Fitting a nanobody to an Arthrobacter DUF7793 protein

How does a binder grip a surface that offers little bulky hydrophobic material? This site on a DUF7793 domain-containing protein from Arthrobacter is mostly helical, and it mixes glycines, alanines and an isoleucine with polar and charged side chains. A binder has to cover the small nonpolar groups without leaving the polar ones cut off from both water and a partner.

Target sequence: MVDSAVPIPDETATAADDCVSEPRESHAEVYQDDGHVTIVLPAGEVITGGIAAQAAKEFEGLAGTGFSPLLLELTGVESLTRTARKIFGAARNASAVAVVGSSQVDRVIANFLLGGDLPPCPTRYFSSKSDALNWLRGKAR

Starting nanobody (VHH) sequence: DVQLQESGGGLVQAGGSLRLSCAASGSISDFHLMGWWRQAPGKEREFVARIFFWGSTNLADSVKGRFTISIDSAENTLALQMNRLKPEDTAVYYCFALSDSAYWGQGTQVTVSS

All structures and effects on binding here are computed, judged from a modelled interface rather than measured. Residues are numbered sequentially along each chain, not by an antibody scheme. Each trial alters the baseline, meaning the best design so far, and is compared with it.

1. Up, down or flat: how do H32F, L33Q and S56T together affect binding? Result: Down, in the prediction. In the baseline's CDR1 loop, His32 rests against target Gly49, Ala53 and Ile87, while Leu33 grazes target Ile87 and Ala90. In CDR2, Ser56 hydrogen-bonds to target Glu60. The variant cannot be placed reliably on the target, so its contacts are unknown, and no single substitution can take the blame. The starting design remains the baseline.

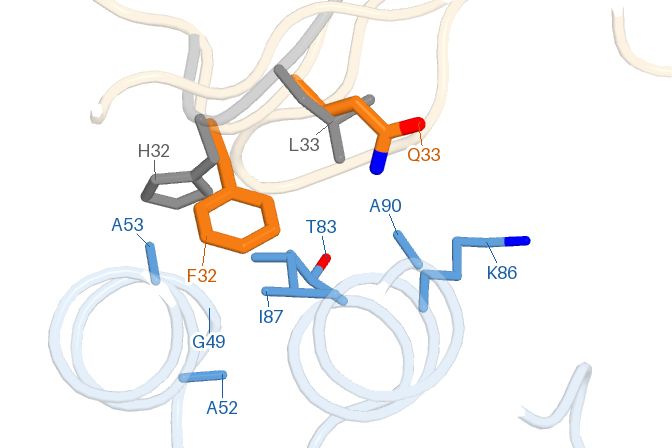
H32F and L33Q are overlaid on the baseline pose near target Gly49, Ala53, Ile87 and Ala90, with old side chains gray, new ones orange and target residues blue. Only one of the repeated predictions is pictured each time, with dashes for its possible hydrogen bonds; some don't hold up in repeat predictions, and the text doesn't count them.

2. Is F52K harmful or helpful? Result: Harmful, the prediction suggests. The binder's Phe52, in CDR2, lies against target Ala90, whereas the lysine variant finds no dependable binding position. An alanine methyl group offers nothing to a charged amine, so losing a nonpolar partner for it is a plausible cost. Phenylalanine stays.

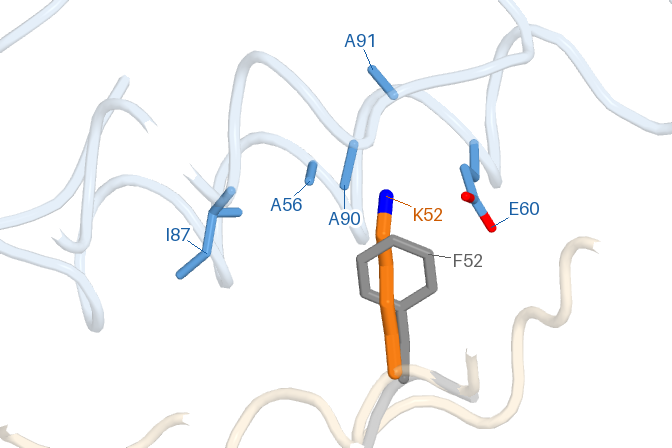
F52K is overlaid on the baseline pose near target Glu60, Ala90 and Ala91.

3. With F52L, does the binder become less sticky toward the target? Result: Yes, it is predicted to be less sticky. Leucine keeps the greasy character of the ring that meets target Ala90, yet the modelled complex becomes uncertain. Hydrophobicity alone seems insufficient, and the ring's size or flat shape may matter. The baseline is unchanged.

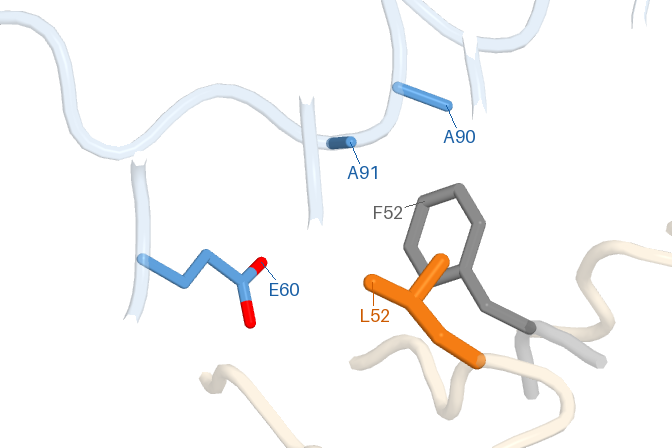
F52L is shown with target Glu60, Ala90 and Ala91.

4. Is D100Q worth pursuing for binding? Result: No, it is expected to bind worse. The binder's Asp100, in CDR3, hydrogen-bonds through its backbone to target Thr83. Glutamine could in principle do the same, and the variant gives no trustworthy geometry, so the contacts do not explain the loss. The substitution is dropped.

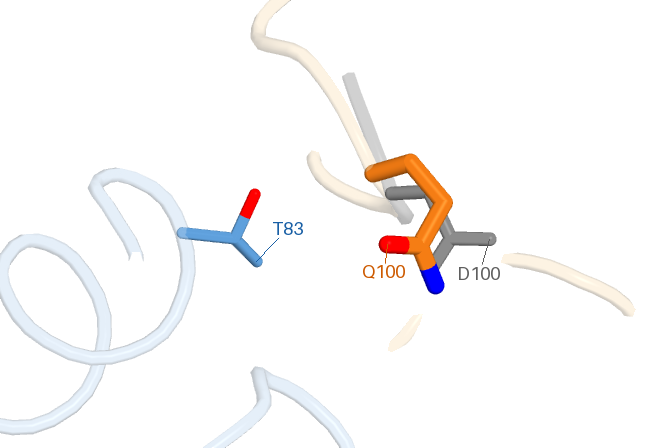
D100Q is shown with target Thr83.

5. Does binding go up, go down or stay flat with S56H, L98W and A102Y? Result: Down, as computed. In the baseline, Ser56 bonds to target Glu60, Leu98 of CDR3 nestles against target Thr83, Lys86 and Ile87, and Ala102 just brushes that lysine. All three replacements are larger, so crowding is possible, but the variant's placement is too uncertain to show it. None is kept.

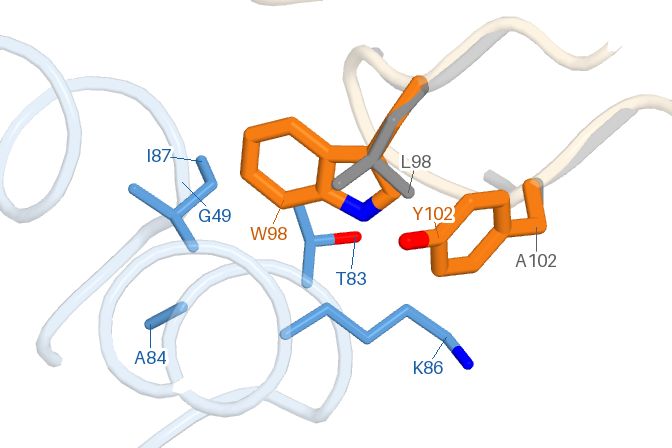
L98W and A102Y are overlaid on the baseline pose near target Thr83, Lys86 and Ile87.

6. Does W54Y help or harm? Result: It harms predicted binding. The binder's Trp54, in CDR2, spreads across target Ala56, Lys57 and Glu60 and hydrogen-bonds to the glutamate. Tyrosine is also an aromatic hydrogen-bond donor, but it yields no convincing complex. Its smaller ring and differently placed donor may be unable to do both jobs at once. Tryptophan stays.

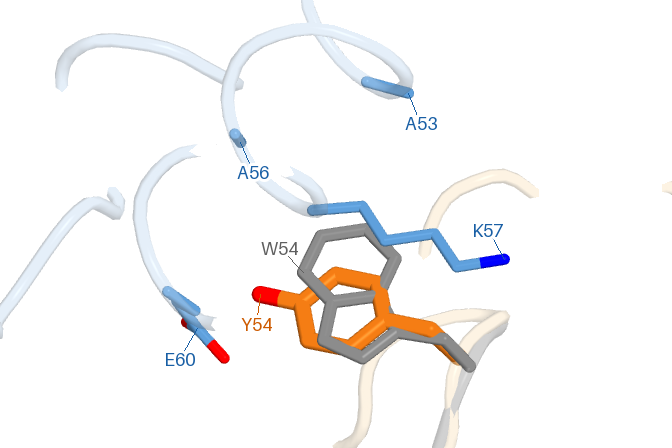
W54Y is overlaid on the baseline pose near target Ala53, Ala56, Lys57 and Glu60.

7. Does W54N make the binder less sticky? Result: Yes, less sticky in the model. Asparagine can donate a hydrogen bond too, but it lacks the reach and breadth with which tryptophan covers target Ala56, Lys57 and Glu60. Again no reliable arrangement emerges. Together with the tyrosine variant, this suggests that the whole indole ring matters, and the baseline keeps it.

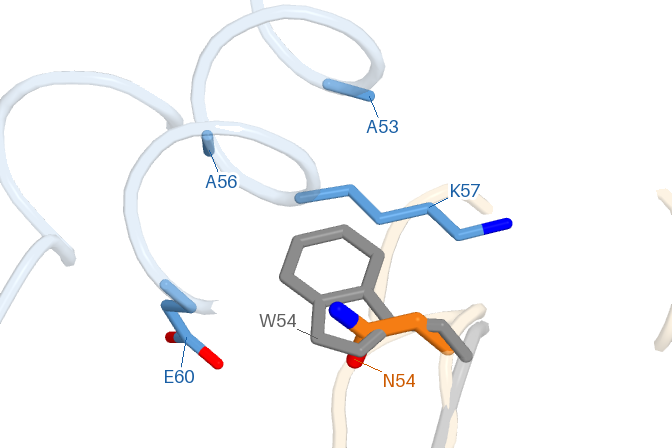
W54N is overlaid on the baseline pose beside target Ala53, Ala56, Lys57 and Glu60.

8. Is the D100E variant worth pursuing? Result: Yes, it is predicted to bind better. The binder's Glu100 retains the backbone hydrogen bond to target Thr83 and adds hydrogen bonds to the backbone of target Gly49 and Gly50. The charge is unchanged, so the likely advantage is reach: an extra methylene lets the carboxylate meet backbone NH groups, which often lack partners near the start of a helix. D100E joins the baseline.

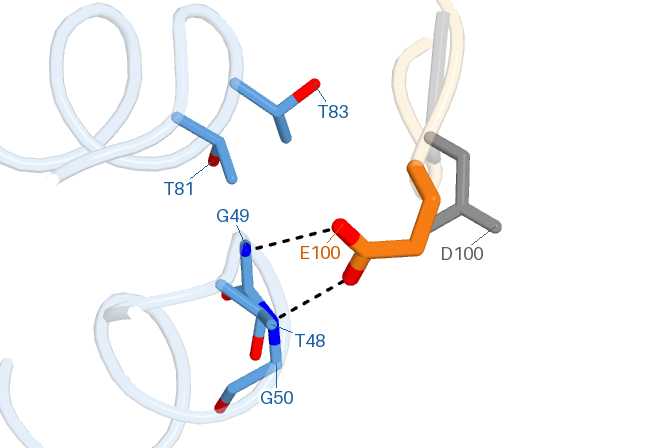
D100E is shown with target Thr48, Gly49, Gly50 and Thr83.

9. Up, down or flat: what does L98I do to binding? Result: Down, according to the model. The binder's Ile98 touches target Thr83, Lys86 and Ile87 just as leucine does, but the nanobody shifts. Its His32 gains contact with target Gly50, while its Ser99 and Glu100 lose their backbone hydrogen bonds to target Thr83. Isoleucine branches closer to the main chain, which may disturb CDR3 in this particular sequence. The baseline is unchanged.

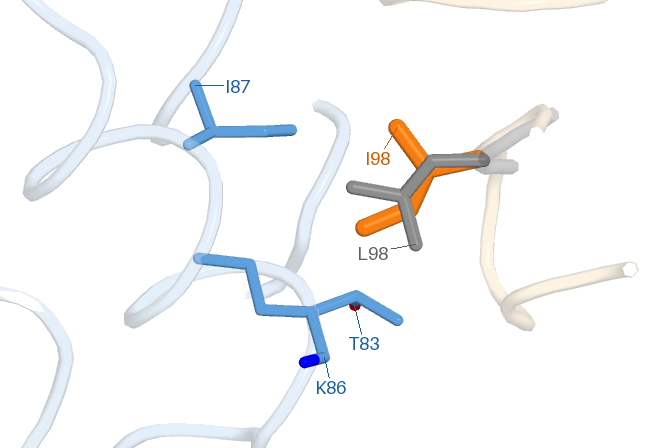
L98I is shown with target Thr83, Lys86 and Ile87.

10. Is F53W harmful or helpful? Result: Harmful, going by the prediction. In CDR2, Phe53 contacts target Ala53 and Lys57, but tryptophan keeps only the lysine contact. The binder's neighboring Trp54 picks up target Ala53 and stops packing against target Glu60. The extra bulk may unsettle that neighbor, and the substitution is set aside.

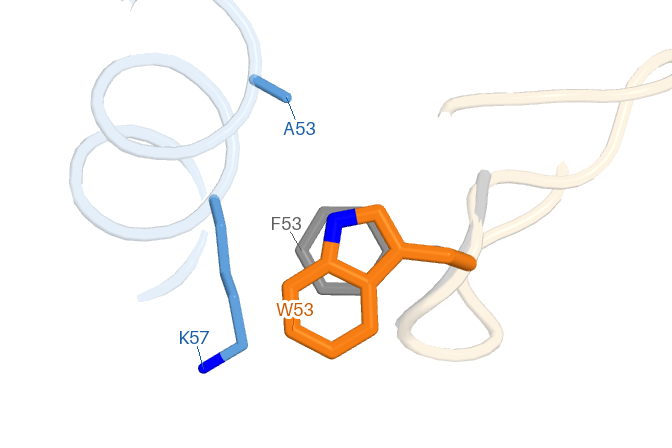
F53W is shown with target Ala53 and Lys57.

11. With F52Y, does the binder lose stickiness? Result: Yes, it is predicted to be far less sticky. Only a hydroxyl is added to the ring that meets target Ala90, yet the model no longer settles on a binding position. There may be neither room nor a polar partner for that group. Lysine, leucine and tyrosine together point to a need for a purely nonpolar ring, so phenylalanine stays.

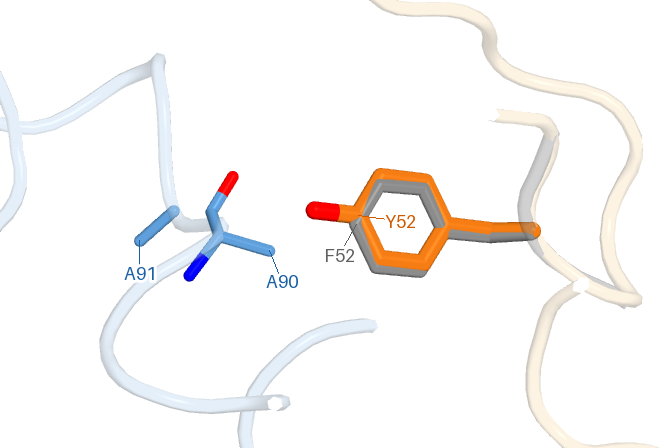
F52Y is overlaid on the baseline pose near target Ala90 and Ala91.

12. Is the combination of F52Q, F53W and E100T worth pursuing? Result: No, its computed binding is far worse. It removes the ring facing target Ala90, repeats a substitution that loses on its own, and gives up the carboxylate that reaches target Gly49 and Gly50. Any of these could contribute, and the new contacts cannot be read from so uncertain a structure. All three are discarded.

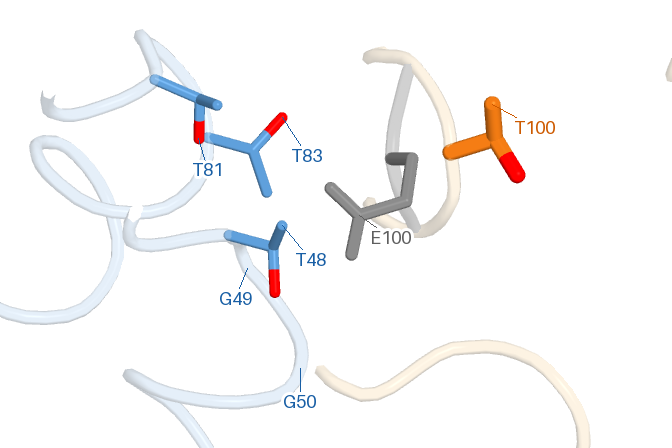
E100T is overlaid on the baseline pose near target Gly49, Gly50 and Thr83.

13. Does A102E send binding up, send it down or leave it flat? Result: Up, by a large predicted margin. The binder's Ala102, in CDR3, has no consistent contact with the target. Glutamate forms salt bridges with target Arg82 and Lys86 and also lies against the lysine. Turning an idle position into a partner for these positive charges probably explains the gain. A102E is carried forward alongside D100E.

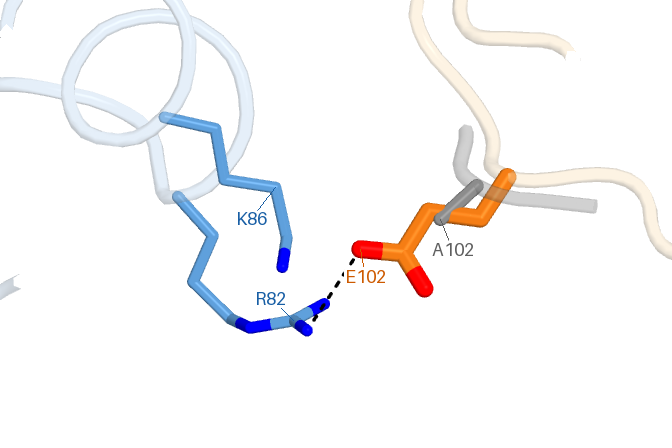
A102E is shown with target Arg82 and Lys86.

14. On this baseline, is L98I harmful or helpful? Result: Helpful, the model indicates. The side chain still meets target Thr83, Lys86 and Ile87, and the differences appear in CDR2. Binder Arg50 gains a hydrogen bond to the backbone of target Ala90 and no longer sits close to the like charge of target Arg92. Binder Phe52 gains contact with target Ala91 and binder Trp54 with target Ala53, while binder Phe53 eases off target Lys57. Only A102E separates this from trial 9, so its salt bridges may steady CDR3 and let isoleucine settle differently. L98I enters the baseline.

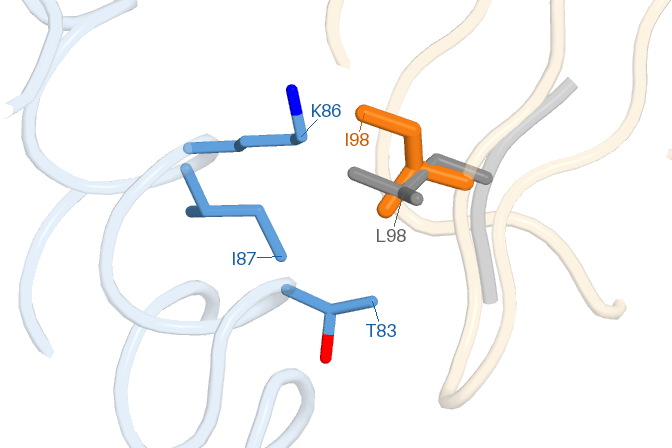
L98I is shown beside target Thr83, Lys86 and Ile87.

15. With D30S, F53D and N58H, does the binder become less sticky? Result: No, it is predicted to become stickier. In CDR2, His58 keeps asparagine's contact with target Arg92, a loop residue, and adds a hydrogen bond to it. Binder position 30, in CDR1, has no lasting contact before or after, and binder Asp53 gives up phenylalanine's faint touch on target Ala53 and Lys57. Binder His32 also loses a hydrogen bond to the backbone of target Gly50. The new bond to arginine is a tempting explanation, but no variant isolates it. All three substitutions are kept.

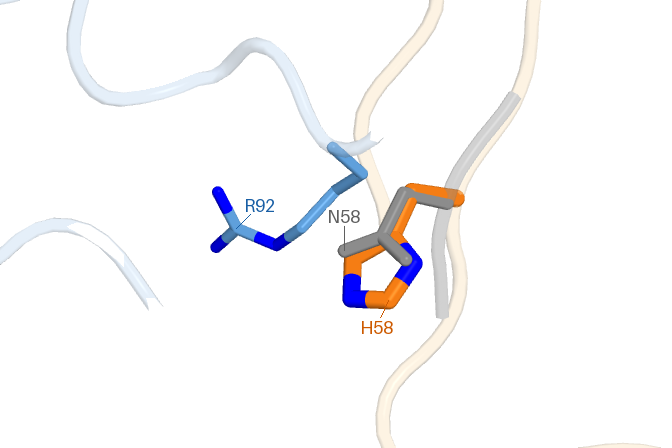
N58H is shown with target Arg92.

16. Is a variant with S56G, H58G and S101A worth pursuing? Result: No, it is expected to bind far worse. Binder Gly56 loses the hydrogen bond to target Glu60, and binder Gly58 lets go of target Arg92. Binder position 101 skims target Thr83 either way, but nearby Ser99 loses its backbone bond to that threonine. Lost polar contacts and a floppier CDR2 are plausible causes, though the effects cannot be separated. The baseline stands.

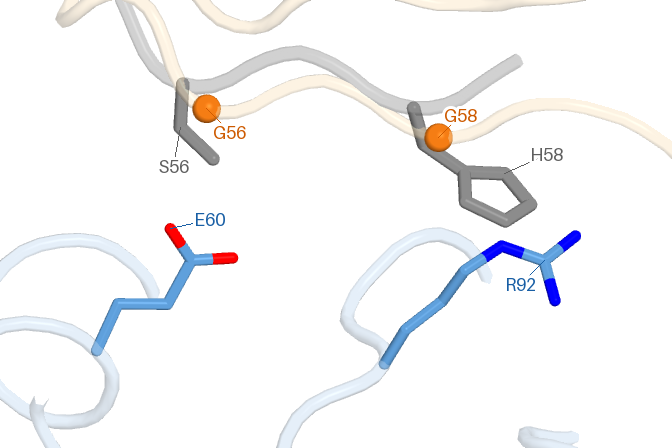
S56G and H58G are shown with target Glu60 and Arg92.

17. Up, down or flat: how do H32F, E100L and E102L affect binding? Result: Sharply down, in the prediction. In the baseline, His32 covers target Gly49, Gly50, Ala53 and Ile87. Binder Glu100 lies against target Thr48 and Gly49 and bonds to the glycine backbones, while binder Glu102 pairs with target Lys86. Leucine side chains can supply neither those hydrogen bonds nor the salt bridge, which may be why no credible complex emerges, although H32F could also contribute. None is adopted.

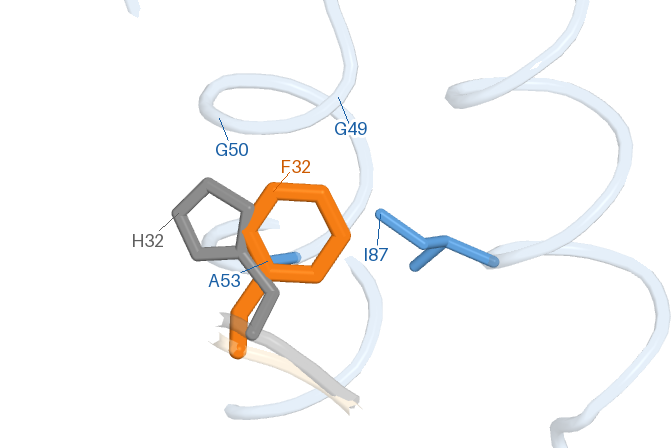
H32F is overlaid on the baseline pose near target Gly49, Gly50, Ala53 and Ile87.

The best design overall comes from trial 15. It carries D30S, F53D, N58H, L98I, D100E and A102E, has a confidently modelled interface, and is predicted to bind far better than the start.

Final sequence: DVQLQESGGGLVQAGGSLRLSCAASGSISSFHLMGWWRQAPGKEREFVARIFDWGSTHLADSVKGRFTISIDSAENTLALQMNRLKPEDTAVYYCFAISESEYWGQGTQVTVSS

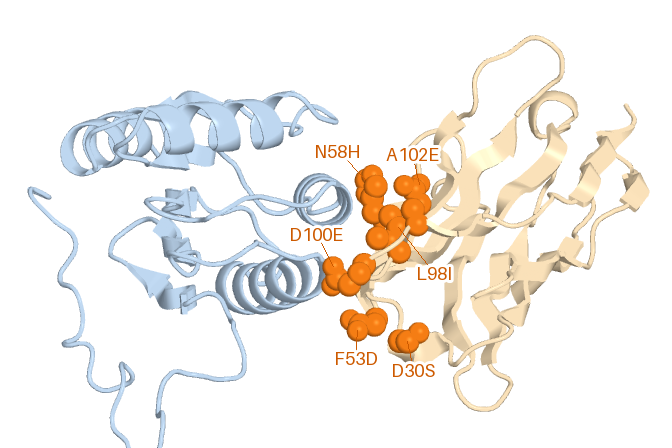
The whole final complex is shown with the target pale blue, the binder pale orange and the side chains that differ from the start as orange spheres.

What does this target want from a binder? Over its helices, the predictions favor closely fitted side chains: phenylalanine at binder position 52 against target Ala90 and Ala91, and tryptophan at binder position 54 across target Ala53, Ala56 and Lys57, with a hydrogen bond to target Glu60. Binder position 98 suits a branched aliphatic residue against target Thr83, Lys86 and Ile87, with isoleucine preferred only once binder Glu102 is present. The binder's His32 and Leu33 complete the cover around target Ile87, though neither is tested alone.

For the polar groups, the predictions favor glutamate at binder position 100, long enough to reach the backbone of target Gly49 and Gly50, and another at binder position 102, opposite target Lys86. They also support, less directly, keeping the hydrogen bonds from binder Ser56 to target Glu60, from binder His58 to target Arg92, and from the backbone of binder Ser99 to target Thr83.

In the binder, the predictions argue against even conservative replacements of Phe52 or Trp54, against extra bulk at position 53, and against combinations that strip positions 56 and 58 to glycine or trade the CDR3 glutamates for uncharged residues.